Editing a nanobody against a chitin-binding domain

The target is a chitin-binding type-2 domain-containing protein from Gongylonema pulchrum: MFLGVPNIASQTIDSSIVCQQARVISDDVCKEPNGTFPVPDDCHKFIQCSNGHANMMPCAPGTFYDEKTKLCDHMTNAPPTCK

The starting nanobody, numbered sequentially rather than by an antibody scheme: QVQLQESGGGLEQPGGSLRLSCATSGVTGIINMFGWYRQAPGKQRELVATFLGDTRIKYADFVEGRFTISRDNAKNTVYLQMNGLRPEDTAVYYCHASILDRSRDLIEQYWGQGTQVTVSS

Predicted complex (target, then binder):
């Protein structure tokens, strides 16, 4: 349970989110203070920068981060390198 | 604060029908994905049907034409009409919305609390 969530509390109940995939990423990946960016080697997640702070975010199941639109889209549009 | 409220689940017989509804409130961004996922015990959550953008729709293959997604944009509500229900459709159904906040360049994702659909065997 956690982040973003600290104290997720909240949901937690919800809760399901984190704990495991909490990978530490550097804020230096935020080339702009706000925006989304691809995660190298994982097309089912994206980096989301908010006021210069990077967070790793999942796309919903069955979707991938499309770098052209900067949105998650259904796997039928995924490139061959995205499994 | 965005909130998603599902309703419409329940117990049905095989071949029966149910209609799920999910109303959203507090939305100030652009809804980019809006639809339904389901999760049966011991399984991973899986897509059932969703709008992608304003007009594109994607259904999972297991739907096989039995379910229809629709929306009422004035009420920010999405519906799932489920016909031809089968025991393997038994699951908790979750409303999902992905919302783009263009003022902050953020994608925010929200899930409802889920509504149980049970189809007797």
């Amino acid at each position: 349970m956690f982040l973003g969530v600290p104290n997720i509390a909240s949901q937690t109940i919800d809760s399901s989110i984190v704990c495991q995939q909490a990978r530490v990423i550097s804020d230096d990946v935020c080339k702009e203070p706000n925006g989304t960016f691809p995660v190298p080697d994982d097309c089912h997640k994206f980096i989301q920068c908010s006021n210069g702070h990077a967070n790793m975010m999942p796309c919903a199941p069955g979707t991938f981060y499309d770098e052209k639109t900067k949105l998650c889209d259904h796997m039928t549009n995924a490139p061959p390198t995205c499994k | 604060q965005v909130q998603l409220q599902e309703s419409g689940g329940g117990l049905e017989q095989p071949g029966g029908s149910l209609r799920l509804s999910c109303a959203t409130s507090g939305v100030t961004g652009i809804i980019n994905m809006f639809g339904w996922y389901r999760q049966a015990p011991g399984k991973q959550r899986e897509l059932v049907a969703t709008f992608l953008g304003d007009t594109r729709i994607k259904y999972a293959d297991f739907v096989e034409g039995r379910f229809t997604i629709s929306r009422d944009n004035a009420k920010n509500t999405v519906y799932l009409q489920m016909n031809g229900l089968r025991p393997e459709d038994t699951a908790v159904y979750y409303c999902h919305a992905s919302i783009l906040d263009r003022s902050r360049d953020l994608i925010e994702q929200y899930w409802g609390q889920g509504t149980q659909v049970t189809v007797s065997s």

All structures and effects on binding here are a prediction model's informed guesses, not measurements.

The first mutant, L52→V/R56→K/I107→V, ranks far worse than the starting design, our template. The model cannot place it reliably. In the template, CDR2's R56 forms a salt bridge with target D73, L52 grazes target D73 and H74, and CDR3's I107 rests against target T36, F46 and L71. Each replacement is smaller, so lost reach may be the problem.

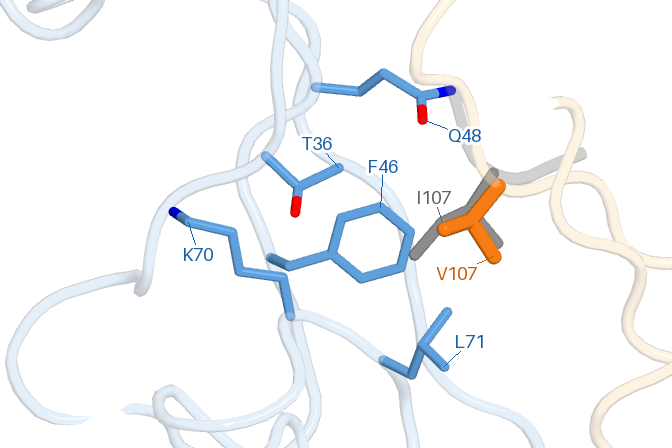
I107→V near target T36, F46, Q48 and L71, with the old side chain gray, the new one orange and target residues blue. In every panel, a dashed line is a polar contact in that particular model; the text counts only contacts that most of the models share.

L100→D/Q109→N, both in CDR3, brings a large predicted loss and no dependable pose. Aspartate puts a charge where leucine brushed the target's hydrophobic L71, and asparagine may be too short to keep Q109's hydrogen bond to the backbone of target P58.

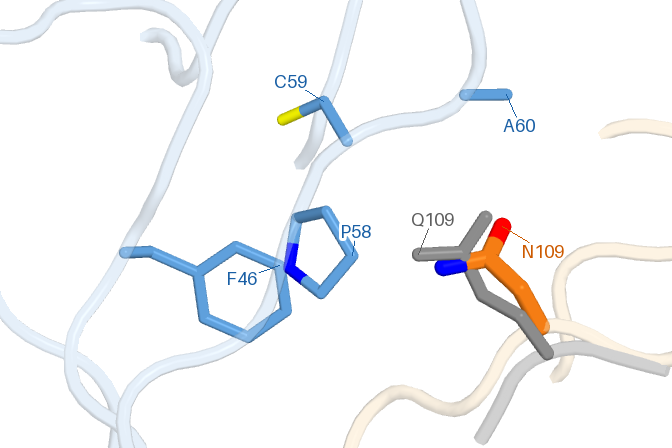
Q109→N laid onto the template's pose, near target P58, C59 and A60.

With L52→I/R56→L, predicted affinity is much lower. The pose is again uncertain, but leucine cannot replace arginine's salt bridge to target D73, which is a plausible cause.

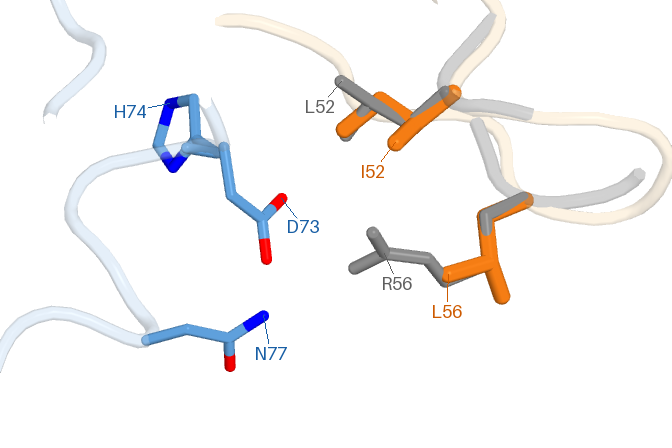
L52→I/R56→L laid onto the template's pose, near target D73, H74 and N77.

M33→L/R56→G ranks far worse. In CDR1, residue 33 trades target T63 for C72, while G56 has no steady contact and binder D105 leaves target N34. Binder N32 gains a hydrogen bond to the target's C72 backbone and L52 settles against target H74, but these apparently do not make up for the missing salt bridge.

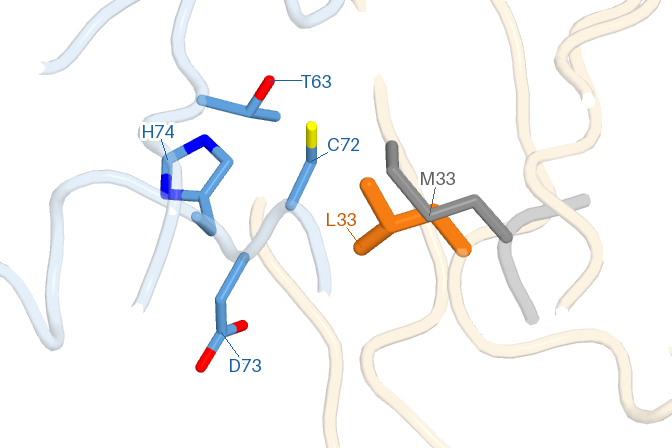
M33→L near target T63, C72, D73 and H74.

N32→Y/K58→F leaves predicted affinity about the same, and the template stays. The aromatic rings keep their predecessors' partners, target L71 for CDR1's residue 32 and target H74 for CDR2's residue 58. Binder Q109 gains a hydrogen bond to the target's A60 backbone, while Y37 and D105 lose contact with target A60 and N34, respectively.

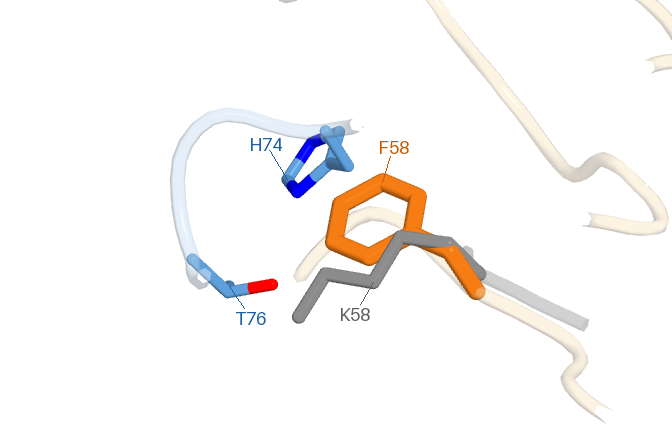
K58→F near target H74 and T76.

For M33→S/Q109→V, the predicted loss is large, with no trustworthy placement. Serine offers little of the surface that methionine laid against target T63, and valine's side chain cannot hydrogen-bond to the backbone of target P58.

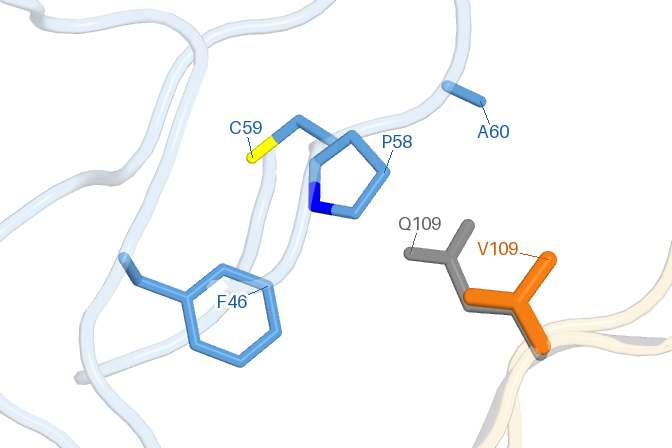
Q109→V laid onto the template's pose, near target P58, C59 and A60.

N32→I/L100→I/I107→T ranks far worse and fails to dock convincingly. All three positions lie by target L71. Threonine brings a hydroxyl to the greasy patch around target F46 and L71, a likely cost, though the other edits may contribute.

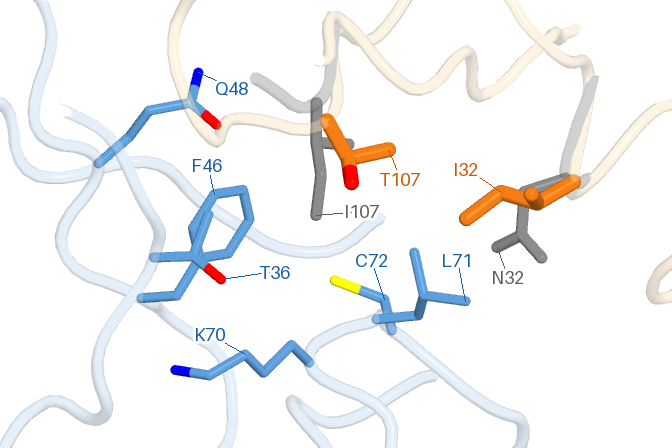
I107→T/N32→I laid onto the template's pose, near target T36, F46, Q48 and L71.

Predicted affinity is far lower for R56→M/K58→S, whose pose is unresolved. Methionine has length but no charge to offer target D73, and serine is probably too short to cover target H74 as lysine did.

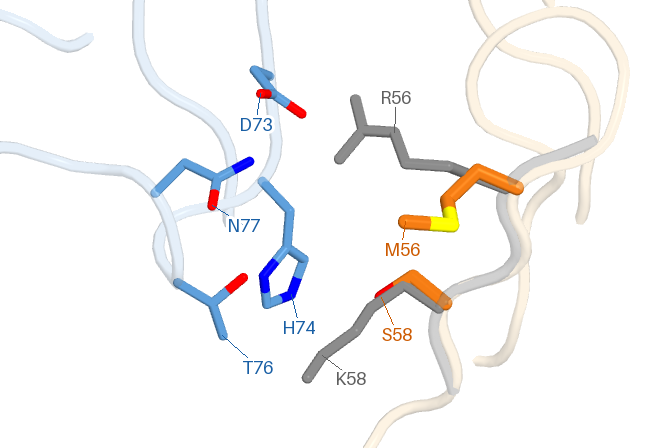
R56→M/K58→S laid onto the template's pose, near target D73 and H74.

S98→Q/E108→D gives a predicted gain and becomes the template. Neither CDR3 position had a steady contact before. The longer Q98 now reaches target C72, lying against it and hydrogen-bonding to its backbone, while D108 skims target Q48. Together they seem to outweigh the loss of I107's contact with target T36 and Q109's bond to target P58.

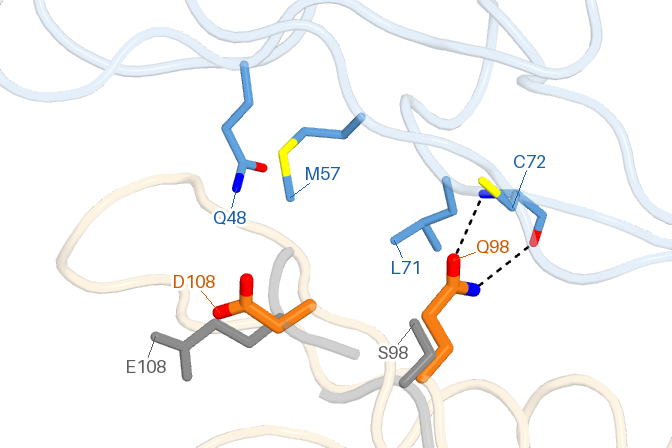
S98→Q/E108→D near target Q48, L71 and C72.

K58→Y/I107→L ranks better and is carried forward. Y58 still meets target H74, and L107 keeps target F46 and L71 along with the position's backbone hydrogen bond to target Q48. A ring against histidine or leucine's different branching might fit more snugly, but the unchanged partners do not explain the gain.

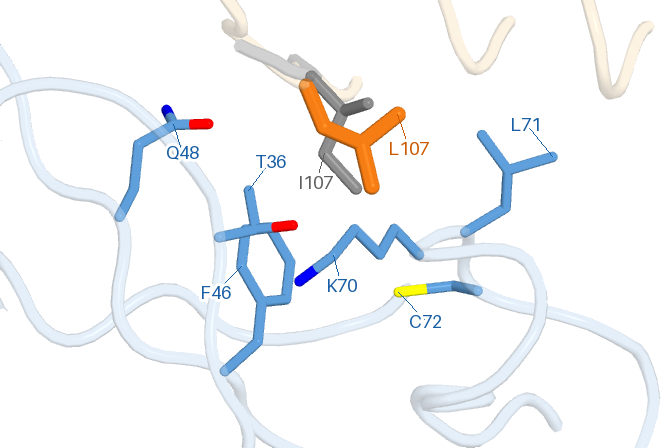
I107→L near target F46, Q48 and L71.

Q98→W/R104→L/L107→S produces a large predicted loss, leaving the model unsure of the complex. Bulky tryptophan replaces the glutamine bonded to target C72, and serine strips away the hydrophobic side chain facing target F46 and L71. Either could be costly, whereas CDR3's R104 had only grazed target N34.

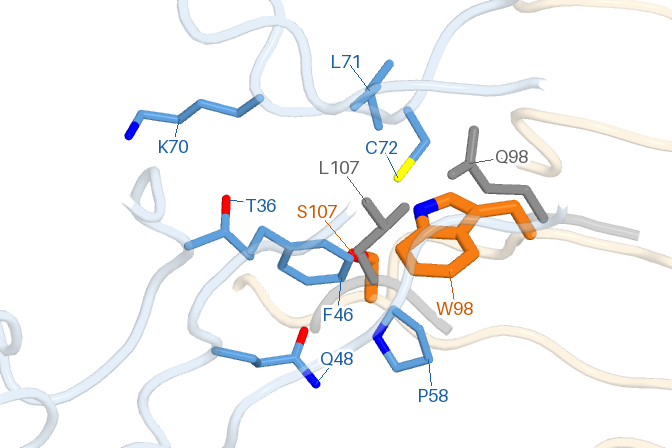
L107→S/Q98→W near target F46, Q48, L71 and C72.

L107→P/Q109→P ranks far worse, with no reliable pose. Proline restricts the backbone and lacks an amide hydrogen, so it may disrupt the stretch of CDR3 where residue 107 bonds to target Q48. Q109 was by now only lightly touching target P58, A60 and C72.

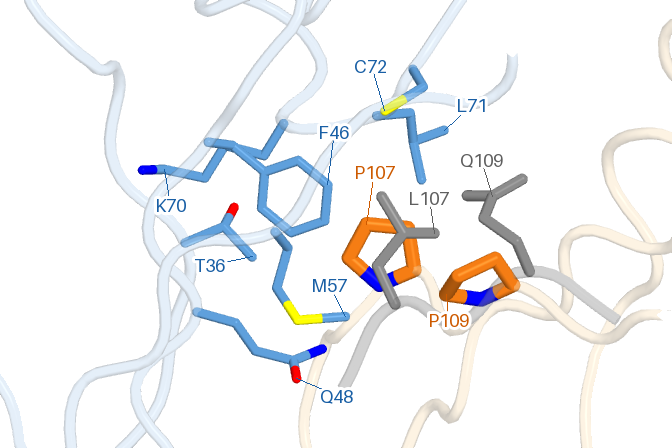
L107→P/Q109→P near target F46, Q48, M57 and L71.

With L52→I/R104→T/D105→G, predicted affinity is higher, making this the new template. T104 takes over the contact with target N34 from D105, while G105 sits lightly by target G35, T36 and Q48. Residue 52, which had been resting on target H74, loosens. Glycine may help the loop settle, though no edit is tested alone.

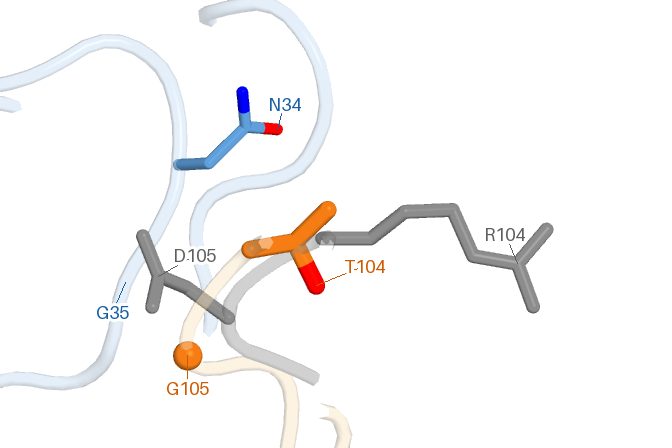
D105→G/R104→T near target N34 and G35.

R56→K/Q109→E ranks worse. Lysine keeps the positive charge yet loses the salt bridge to target D73, merely brushing N77, and E109 stays peripheral around target P58 to A60. Binder N32 and I52 gain contacts with the target's C72 to H74 stretch, to no net benefit. This suggests that arginine's reach and forked tip matter beyond its charge.

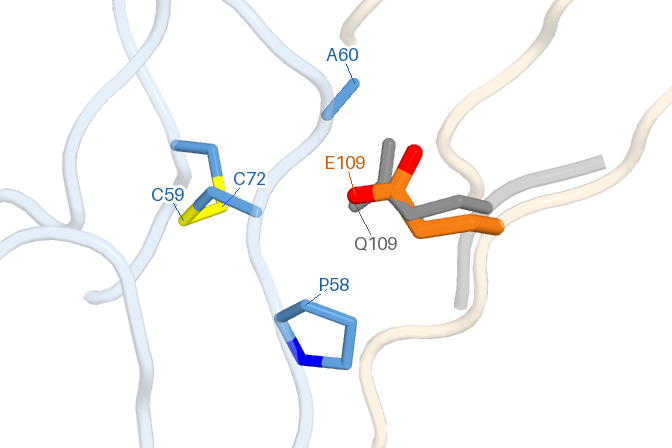
Q109→E near target P58, C59, A60 and C72.

Restoring starting residues with I52→L/Y58→K/L107→I gives a predicted loss. Residues 58 and 107 keep their partners, L52 returns to target H74, and L106 adds target G35. However, the hydrogen bond that binder D108 makes to target Q48 in the template disappears, which may account for some of the drop.

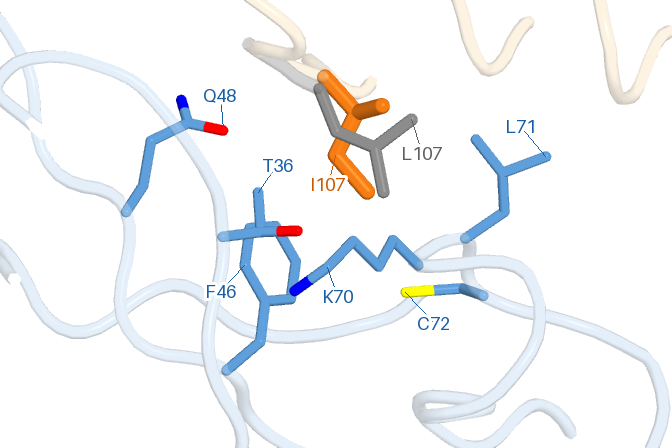
L107→I near target F46, Q48 and L71.

Predicted affinity is lower for G105→S/L106→I/L107→F. S105 remains marginal and I106 keeps target Q48 and S50. F107 spreads beyond target F46 and L71 to T36, Y65 and C72, but both its backbone hydrogen bond and D108's bond to target Q48 vanish. The larger ring may push the loop out of register.

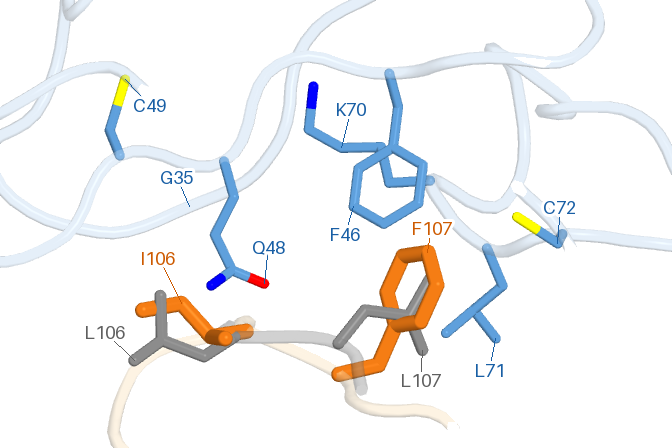
L107→F/L106→I near target F46, Q48, L71 and C72.

L100→I/L107→V/D108→Y ranks about the same, so the template is kept. I100 holds target L71, and V107 contacts target T36, F46 and L71 with its backbone bond intact. Y108 gives up the hydrogen bond to target Q48, perhaps offset by binder L106 reaching target N34 and G35. Valine at 107 is thus tolerated here, and may not have caused the first mutant's collapse.

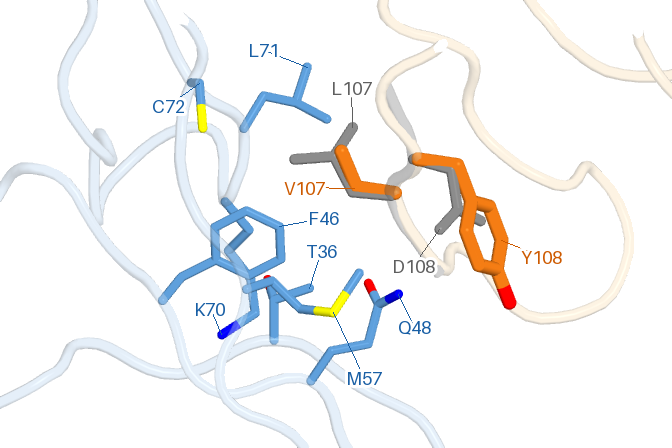
L107→V/D108→Y near target T36, F46, Q48 and L71.

The best design carries L52→I/K58→Y/S98→Q/R104→T/D105→G/I107→L/E108→D. It ranks far better than the start, with a confidently predicted interface: QVQLQESGGGLEQPGGSLRLSCATSGVTGIINMFGWYRQAPGKQRELVATFIGDTRIYYADFVEGRFTISRDNAKNTVYLQMNGLRPEDTAVYYCHAQILDRSTGLLDQYWGQGTQVTVSS

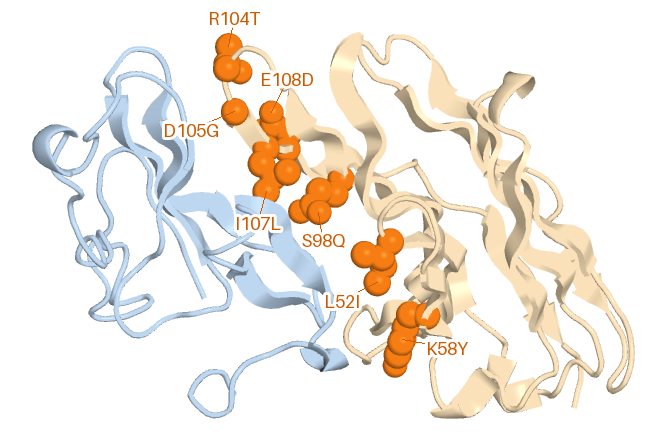
The final complex, with the target pale blue, the binder pale orange and side chains that differ from the start as orange spheres.

Against this target, the predictions favor a medium aliphatic side chain at binder position 107, covering target F46 and L71 while its backbone bonds to Q48. The rest of CDR3 supports it with aliphatic residues at 100 and 106, against target L71 and Q48/S50, and with hydrogen bonds from Q98 to the target's C72 backbone and from D108 to target Q48, although the latter appears replaceable. T104 beside target N34, followed by G105, suits the loop.

In CDR2, they favor arginine at 56 for target D73 and a long or aromatic side chain at 58, here tyrosine, for target H74. CDR1's N32 and M33 meet target L71 and T63, while binder Y37, H96 and W111 cover target A60 and P61, and framework L47 adds to the contact with H74.

The predictions argue against replacing R56, even with lysine, and against polar residues, proline or phenylalanine at 107. Every mutant with such an edit ranks worse, though each also carries other edits, so the individual causes remain inferences.